The target, a reverse transcriptase-like protein or one domain of it: MKKSPVKIPKRSYAFVDGSFNPVTKIYGCGGFLIDQFGKRHVIQASGDNKEWAVMRNVAGEILGAKKVMELARKLQMKKLIIFYDYEGVANWPLGIWKAKKPVTKDYVQFACSIIACGVKLYFRHVKGHSGISGNEEADRLAKEAIGLLKK

The starting design, a 65-residue minibinder: MTEEQAAELLKLFRRIEDKYDGDSDTFWLAQILLMQYFAKKLEGDSNSSDYRRARRFFTKLLEKQ

Backbone model:
Amino acid sequence: MKKSPVKIPKRSYAFVDGSFNPVTKIYGCGGFLIDQFGKRHVIQASGDNKEWAVMRNVAGEILGAKKVMELARKLQMKKLIIFYDYEGVANWPLGIWKAKKPVTKDYVQFACSIIACGVKLYFRHVKGHSGISGNEEADRLAKEAIGLLKK
Amino acid sequence: MTEEQAAELLKLFRRIEDKYDGDSDTFWLAQILLMQYFAKKLEGDSNSSDYRRARRFFTKLLEKQ
């Protein structure tokens, strides 16, 4: 039989998305994390590092994934389920895609450090534009972070 | 730490993806073992023990009814 629809747990999860402003060359991320106590944390960040920016919105995807992972570590979460759209968020840490660039190698090593701190990382793919509200919120926050959408 | 071992684990993992629901605890445990193997491989610390642990678990999952 076909796999079940995406199920969103009540706790210990995050949604992330990335964006890129082609005029300013700024990449950004947006998302939120629901911790083990059910508290919601909003994530937004941006950057202009040239090595990262050549990856465009992928840079934002990686930044967002790293931000929710670090927050999970700070909150001493035992696990984190990351809902993502861009395949690389999972495929690089899982070894399905070989990490060849410094940005992607750093991302894999960062995920490894989070696992070593005791946070079990799980990845669940959600298709963009599928109507899942968490993904739509993360997309909006990412665009706001880099000036592509009004706050 | 061979590319053959890594390729084998990914092949087995793909079959697990086809068999198990992406929201199942079983599938998520398979993900963690795969990530642990590749994280160590990237650090140059991969060994035959990590490979065999993942391979045994994946093989057992594929044998279930």
């Amino acid at each position: 039989m076909k796999k079940s629809p995406v199920k969103i747990p009540k706790r210990s999860y995050a949604f992330v998305d990335g964006s890129f402003n082609p005029v300013t060359k700024i990449y950004g991320c947006g998302g939120f994390l629901i911790d083990q106590f059910g508290k919601r944390h909003v994530i937004q960040a941006s950057g202009d590092n040239k090595e990262w920016a050549v990856m465009r919105n992928v840079a934002g995807e990686i930044l967002g994934a790293k931000k929710v992972m670090e927050l999970a570590r700070k909150l001493q979460m035992k696990k984190l389920i990351i809902f993502y759209d861009y395949e690389g968020v999972a495929n690089w840490p899982l070894g399905i895609w070989k990490a060849k660039k410094p940005v992607t190698k750093d991302y894999v090593q960062f995920a490894c450090s989070i696992i070593a701190c005791g946070v079990k990382l799980y990845f669940r793919h959600v298709k963009g534009h599928s109507g899942i509200s968490g993904n739509e919120e993360a997309d909006r926050l990412a665009k706001e972070a880099i000036g592509l959408l009004k706050k | 730490m061979t590319e053959e071992q890594a390729a084998e684990l990914l092949k087995l993992f793909r079959r697990i993806e086809d068999k198990y629901d992406g929201d199942s605890d079983t599938f998520w445990l398979a993900q963690i073992l795969l990530m642990q193997y590749f994280a160590k491989k990237l650090e140059g610390d991969s060994n035959s023990s990590d490979y065999r642990r993942a391979r045994r678990f994946f093989t057992k999952l594929l044998e279930k009814q």

The site spans the target's helical residues Pro93, Leu94, Cys112 and Ile115, the neighboring loop at Gly95 and Ile96, and a strand from Lys120 to Arg124. The binder presents its first two helices and the loop between them, which also reaches the target's N-terminal region. Every structure and outcome here is a computed prediction, not a measurement. All changes are in the binder, and each trial is built on and compared with the best design so far.

## Trial 1: Positions 17, 35 and 42

The changes are p.Glu17Tyr + p.Met35Leu + p.Leu42Ser. In helix 1, Glu17 has a backbone hydrogen bond with the target's Lys3. In helix 2, Met35 fills a hydrophobic patch formed by the target's Pro93, Leu94, Ile115, Leu121 and Phe123, while Leu42 rests on its Val108 and Gln109.

The variant ranks lower, and the starting design stays. No reliable binding arrangement emerges, so the contacts cannot tell us which change is responsible.

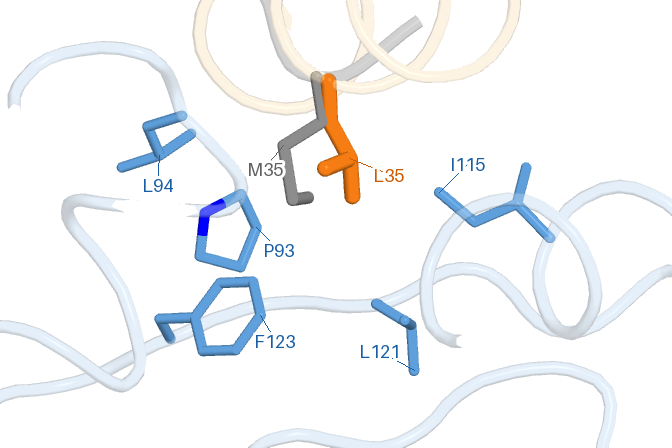
The p.Met35Leu change beside the target's Pro93, Leu94, Ile115, Leu121 and Phe123, with the old side chain gray, the new one orange and target residues blue. Dashes in these pictures mark polar contacts in a single prediction; the text goes by what most predictions agree on, which may be fewer bonds.

## Trial 2: Positions 10 and 35

Next comes p.Leu10Val + p.Met35Leu. Leu10, in helix 1, lies against the target's Gly95 and Ile96, and Met35 occupies the hydrophobic patch.

This pair is predicted to stabilize the complex greatly, and both changes are kept. Val10 retains Ile96, and Leu35 keeps all of methionine's partners. Elsewhere, the binder's Phe13, Asp23 and Glu43 gain contact with the target's Ile96, Lys7 and Cys112, respectively. Less flexible side chains may seat the helices better, though neither change can claim the credit alone.

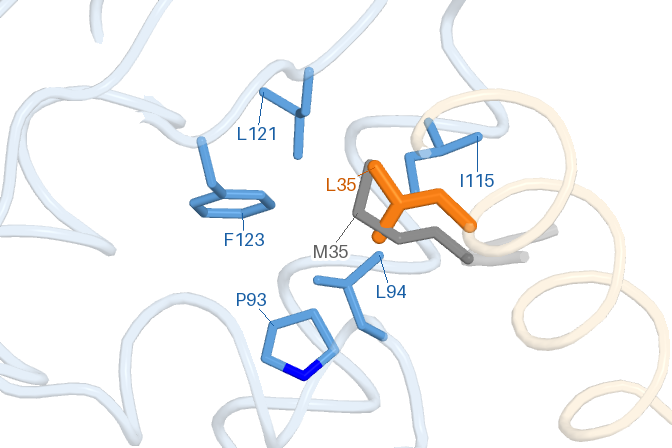
The p.Met35Leu change among the target's Pro93, Leu94, Ile115, Leu121 and Phe123.

## Trial 3: Positions 10, 20 and 35

Here we try p.Val10Ala + p.Tyr20Gln + p.Leu35Ile. Val10 touches the target's Ile96, the loop residue Tyr20 grazes its Lys3, and Leu35 sits in the patch.

The design ranks far lower and is dropped, with no dependable placement on the target. Alanine offers less hydrophobic surface, and isoleucine branches closer to the backbone than leucine. Either could spoil the fit, as could losing the tyrosine.

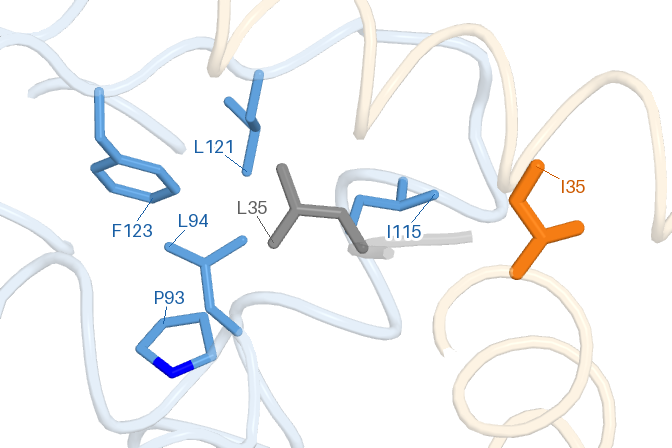
The p.Leu35Ile change, overlaid on the earlier design's pose, near the target's Pro93, Leu94, Ile115, Leu121 and Phe123.

## Trial 4: Position 28

The single change is p.Trp28Tyr. From helix 2, Trp28 covers the target's strand residues Ile81, Tyr122, Phe123 and Arg124.

A large destabilization of the complex is predicted, so tryptophan stays. Tyr28 reaches only Tyr122. In this version of the binder, the interface probably depends on the broader coverage of tryptophan's double ring.

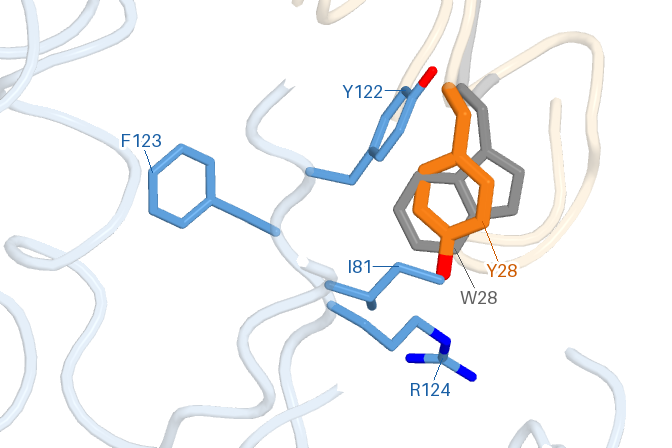
The p.Trp28Tyr change with the target's Ile81, Tyr122, Phe123 and Arg124.

## Trial 5: Position 18

The change p.Asp18Glu lengthens a helix 1 residue that has no lasting contact with the target.

The ranking is essentially unchanged, and Asp18 is retained. Glu18 merely brushes the target's Met1. Keeping the same charge at the edge of the interface probably alters little.

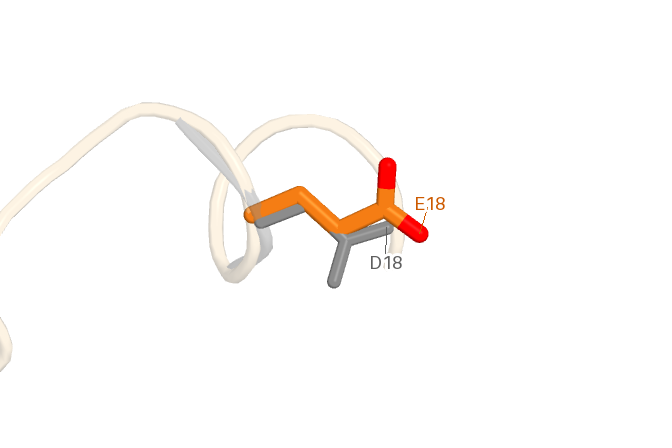
The p.Asp18Glu change, with no target residue near enough to be drawn.

## Trial 6: Positions 20 and 42

Consider p.Tyr20Glu + p.Leu42Ile. Tyr20 has only a glancing contact with the target's Lys3, whereas Leu42 leans on its Val108, Gln109 and Cys112.

This variant ranks much lower and is discarded. Its position on the target is uncertain. Isoleucine's beta branch may fit poorly where two helices meet, but Tyr20 has also been replaced, as in trial 3, and may matter more than its contacts suggest.

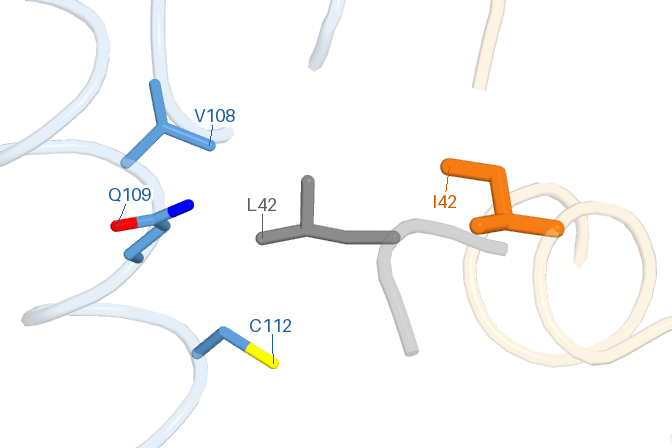
The p.Leu42Ile change, overlaid on the earlier design's pose, beside the target's Val108, Gln109 and Cys112.

## Trial 7: Position 38

With p.Phe38Arg, a charged side chain replaces a helix 2 ring that lies on the target's Leu94 and Gly95.

The change is predicted to stabilize the complex and is carried forward. Arg38 keeps those contacts, adds Pro93 and hydrogen-bonds to its backbone. The binder's Val10 and Phe13 gain the target's Gly95 and Leu94, respectively, while Glu43 loses Cys112. Arginine probably suits this spot because its hydrocarbon stem can pack while its tip donates a hydrogen bond, which phenylalanine cannot do.

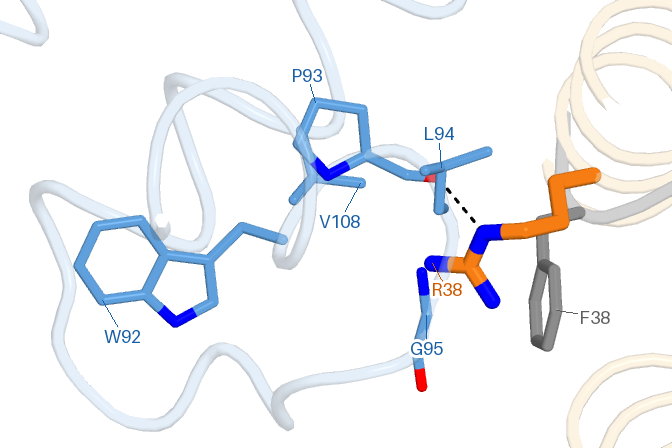
The p.Phe38Arg change near the target's Trp92, Pro93, Leu94, Gly95 and Val108.

## Trial 8: Position 38 again

Now p.Arg38Gln replaces the arginine that bonds to the target's Pro93 backbone and packs along Pro93 to Gly95.

The two designs rank about equally, and arginine stays. Gln38 touches Leu94 and hydrogen-bonds to that residue's backbone instead. Since a neutral amide does comparably well, hydrogen bonding probably matters more here than positive charge.

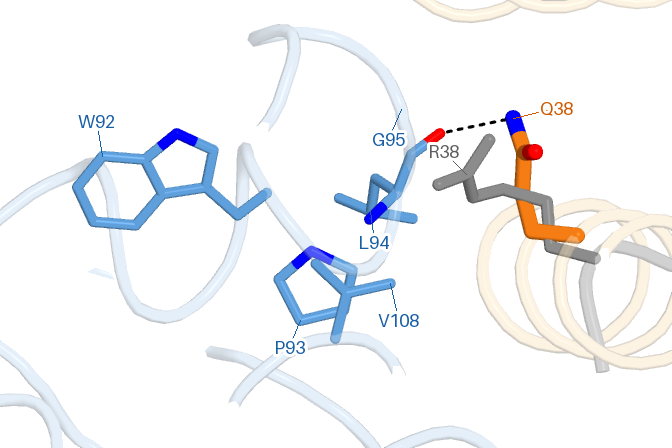
The p.Arg38Gln change near the target's Trp92, Pro93, Leu94, Gly95 and Val108.

## Trial 9: Position 43

The change is p.Glu43Tyr, in helix 2, where glutamate only skims the target's Ala116.

Predicted stability hardly moves, so the change is not adopted. Tyr43 spreads over the target's Cys112, Ser113 and Ala116, but the binder's Ile32 loses the target's Lys120. The gain and loss may cancel: added contact need not improve a design.

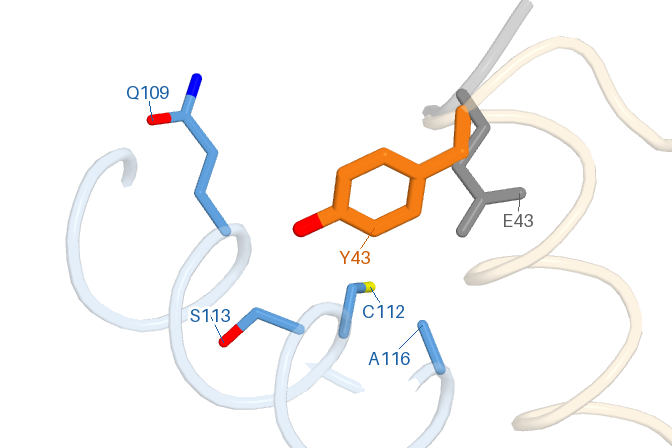
The p.Glu43Tyr change beside the target's Gln109, Cys112, Ser113 and Ala116.

## Trial 10: Position 31

We turn to p.Gln31Arg. In helix 2, Gln31 rests against the target's Phe123 and hydrogen-bonds to its backbone.

Arginine is predicted to destabilize the complex severely and is rejected. The model finds no convincing bound arrangement. Glutamine's amide probably has the right reach for the strand backbone, whereas a longer, charged side chain is hard to accommodate in these largely hydrophobic surroundings.

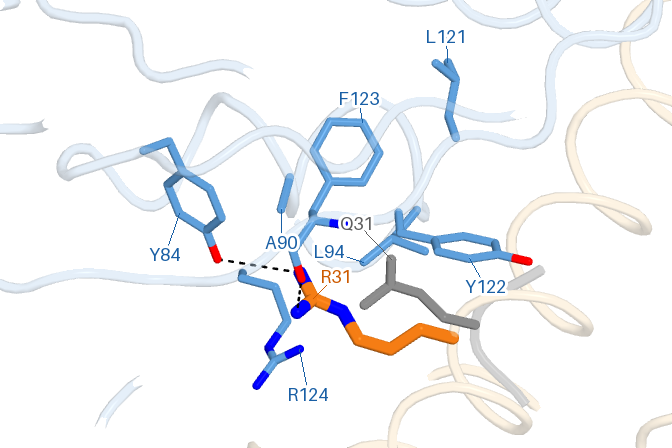
The p.Gln31Arg change with nearby target residues, including Leu94, Leu121, Tyr122 and Phe123.

## Trial 11: Positions 7 and 61

This trial combines p.Ala7Glu + p.Leu61Ala, in helices 1 and 3. Neither original residue touches the target consistently.

The pair ranks higher, and both changes join the best design so far. Glu7 just reaches the target's Lys98, and Ala61 stays clear of the interface. The binder's Asp23 loses its packing against the target's Arg124. Attraction between Glu7 and Lys98 could help, but the contacts do not really explain the gain.

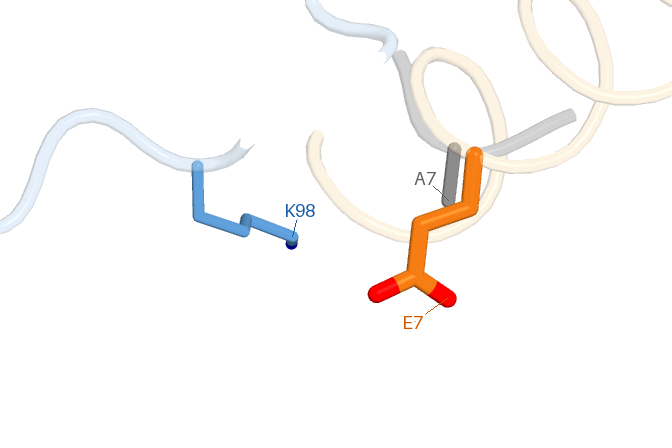
The p.Ala7Glu change near the target's Lys98.

## Trial 12: Positions 35 and 42

The changes are p.Leu35Phe + p.Leu42Asn. Leu35 fills the hydrophobic patch, and Leu42 now touches the target's Cys112.

The result ranks far lower, and neither is kept. Phe35 meets the same partners as leucine, while Asn42 keeps Cys112 and hydrogen-bonds to the target's Gln109. However, the binder's Val10, Arg14 and Arg38 lose their packing on the target's Gly95, Ile96 and Pro93, respectively. The bulky ring may wedge the binder away from that region, though it is not tested alone.

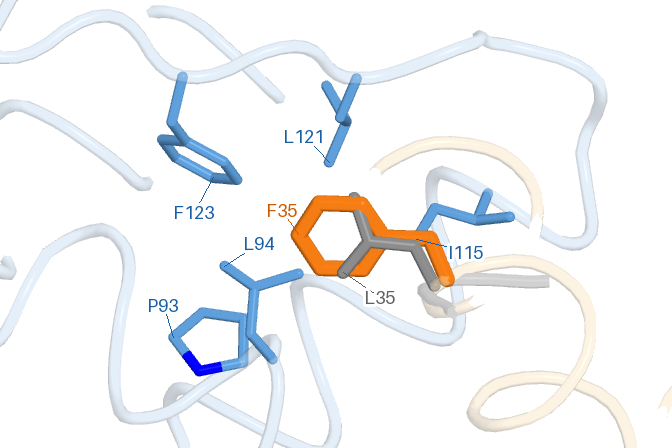
The p.Leu35Phe change among the target's Pro93, Leu94, Ile115, Leu121 and Phe123.

## Trial 13: Positions 13, 14 and 42

Next is p.Phe13Tyr + p.Arg14Gln + p.Leu42Ala. In helix 1, Phe13 contacts the target's Leu94 and Ile96, and Arg14 also contacts Ile96. Leu42 lies against the target's Cys112.

Together they are predicted to stabilize the complex, and all are carried forward. Each new residue keeps its predecessor's partners. The binder's Gly22 gains a backbone hydrogen bond with the target's Arg124, while Leu35 loses Leu121. A small shift in seating, or less positive charge facing a lysine-rich target, might explain the gain, which cannot be assigned to one change.

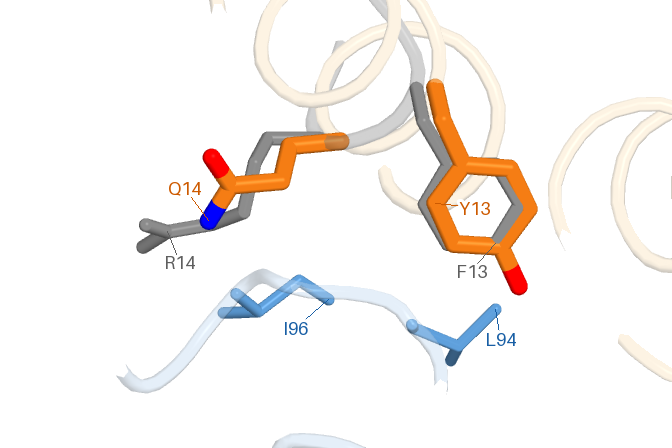
The p.Phe13Tyr + p.Arg14Gln changes beside the target's Leu94 and Ile96.

## Trial 14: Positions 31, 32 and 42

Helix 2 receives p.Gln31Ile + p.Ile32Val + p.Ala42Val. Gln31 bonds to the target's Phe123 backbone, Ile32 lies across its Lys120 and Tyr122, and Ala42 touches its Cys112.

The ranking falls steeply, no trustworthy complex is modelled, and the changes are dropped. Isoleucine cannot make glutamine's side-chain hydrogen bond, a plausible cause given trial 10. Shortening residue 32 or adding a beta branch at 42 may also contribute.

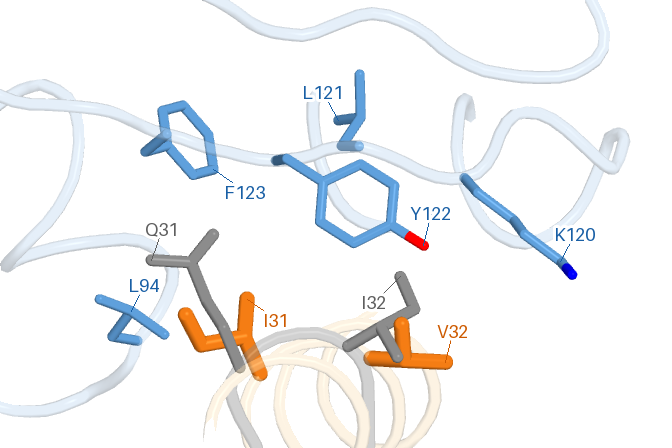
The p.Gln31Ile + p.Ile32Val changes, overlaid on the earlier design's pose, near the target's Leu94 and Lys120 to Phe123.

## Trial 15: Positions 27, 36 and 42

Here the changes are p.Phe27Val + p.Gln36Asp + p.Ala42Asn, all in helix 2. Phe27 grazes the target's Phe123, Gln36 grazes its Ile115 and Lys120, and Ala42 meets its Cys112.

This variant ranks level with the best design so far and does not replace it. Val27 contacts the target's Tyr122, Asp36 brushes Ile115, and Asn42 keeps Cys112 while bonding to Gln109. The binder's Trp28 trades the target's Arg124 for Ile81. Asparagine thus appears tolerable at 42, which points toward Phe35 as the difficulty in trial 12.

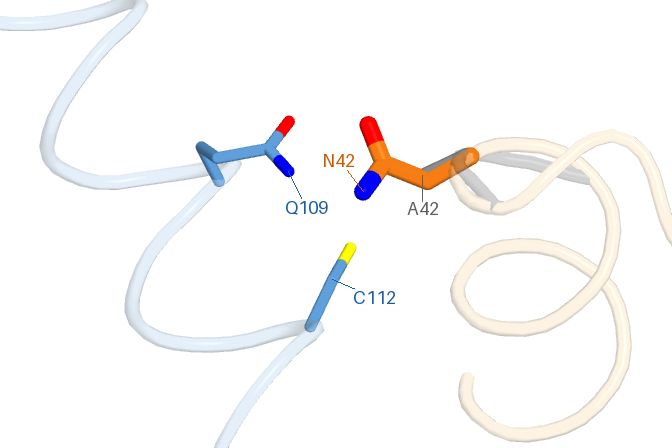
The p.Ala42Asn change beside the target's Gln109 and Cys112.

## Trial 16: Positions 28 and 47

We now try p.Trp28Tyr + p.Asn47Val. At this stage Trp28 contacts the target's Tyr122 and Arg124, and the loop residue Asn47 has no regular partner on the target.

Little difference in stability is predicted, and neither change is retained. Tyr28 again touches only Tyr122, and Val47 remains off the interface. The binder's Gln31 gains the target's Leu94 and Tyr122, and Leu35 regains Leu121. Compared with trial 4, tryptophan has less coverage to lose and its neighbors may compensate, so the cost of this change seems to depend on context.

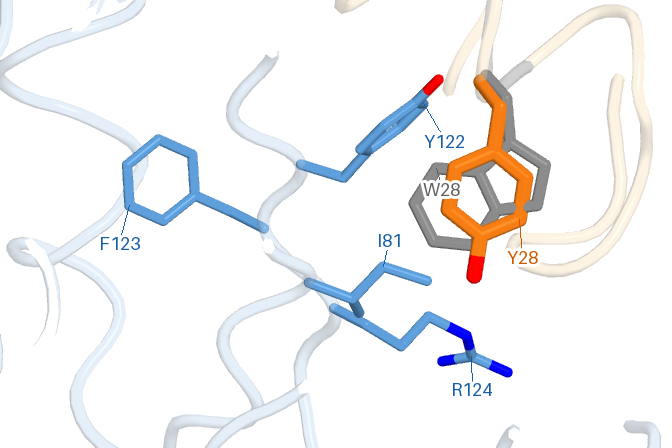
The p.Trp28Tyr change with the target's Ile81, Tyr122, Phe123 and Arg124.

## Trial 17: Positions 7 and 10

The changes are p.Glu7Gln + p.Val10Leu. Glu7 lightly touches the target's Lys98, and Val10 sits on its Gly95 and Ile96.

The pair ranks lower and is set aside. Gln7 makes no sustained contact, while Leu10 keeps valine's partners. The binder's Leu35 regains the target's Leu121, but Tyr13 loses Ile96. Leucine may crowd Tyr13, or the lost negative charge may matter. Both readings agree with trials 2 and 11.

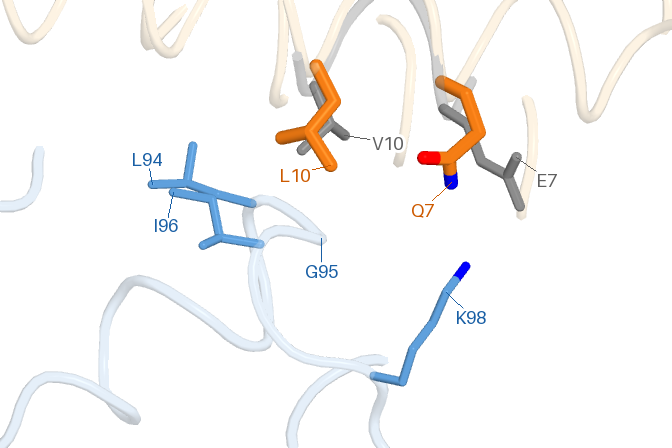
The p.Glu7Gln + p.Val10Leu changes near the target's Leu94, Gly95, Ile96 and Lys98.

## What the target wants from a binder

The best design overall comes from trial 13: MTEEQAEELVKLYQRIEDKYDGDSDTFWLAQILLLQYRAKKAEGDSNSSDYRRARRFFTKALEKQ

It carries p.Ala7Glu + p.Leu10Val + p.Phe13Tyr + p.Arg14Gln + p.Met35Leu + p.Phe38Arg + p.Leu42Ala + p.Leu61Ala. It ranks far higher than the starting design, and its interface is predicted with confidence.

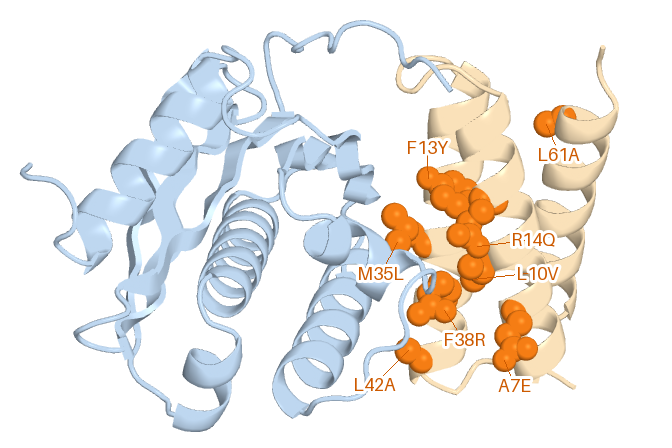
The whole final complex, with the target pale blue, the binder pale orange and side chains that differ from the start as orange spheres.

The predictions favor an interface centered on helix 2, with leucine at 35 in the hydrophobic patch, glutamine at 31 bonding to the target's Phe123 backbone, and a long hydrogen-bond donor, arginine or glutamine, at 38 beside the target's Pro93 and Leu94. Tryptophan is the safer aromatic at 28, over the target's Tyr122. Alanine suffices at 42 against the target's Cys112, and asparagine can be tolerated. The binder's Ile32, Leu34 and Ala39 complete this hydrophobic face.

In helix 1, the favored combination is valine at 10, an aromatic at 13 and glutamine at 14 around the target's Ile96, possibly helped by glutamate at 7. The binder's loop adds polar links, including a salt bridge from Asp23 to the target's Arg124 and a hydrogen bond from Asp21 to its Ser4, though neither residue is varied.

The clearest thing to avoid is arginine at 31. The predictions also disfavor designs with isoleucine at 31, phenylalanine or isoleucine at 35, beta-branched residues at 42, or a replacement for Tyr20, although each of these is seen only alongside other changes.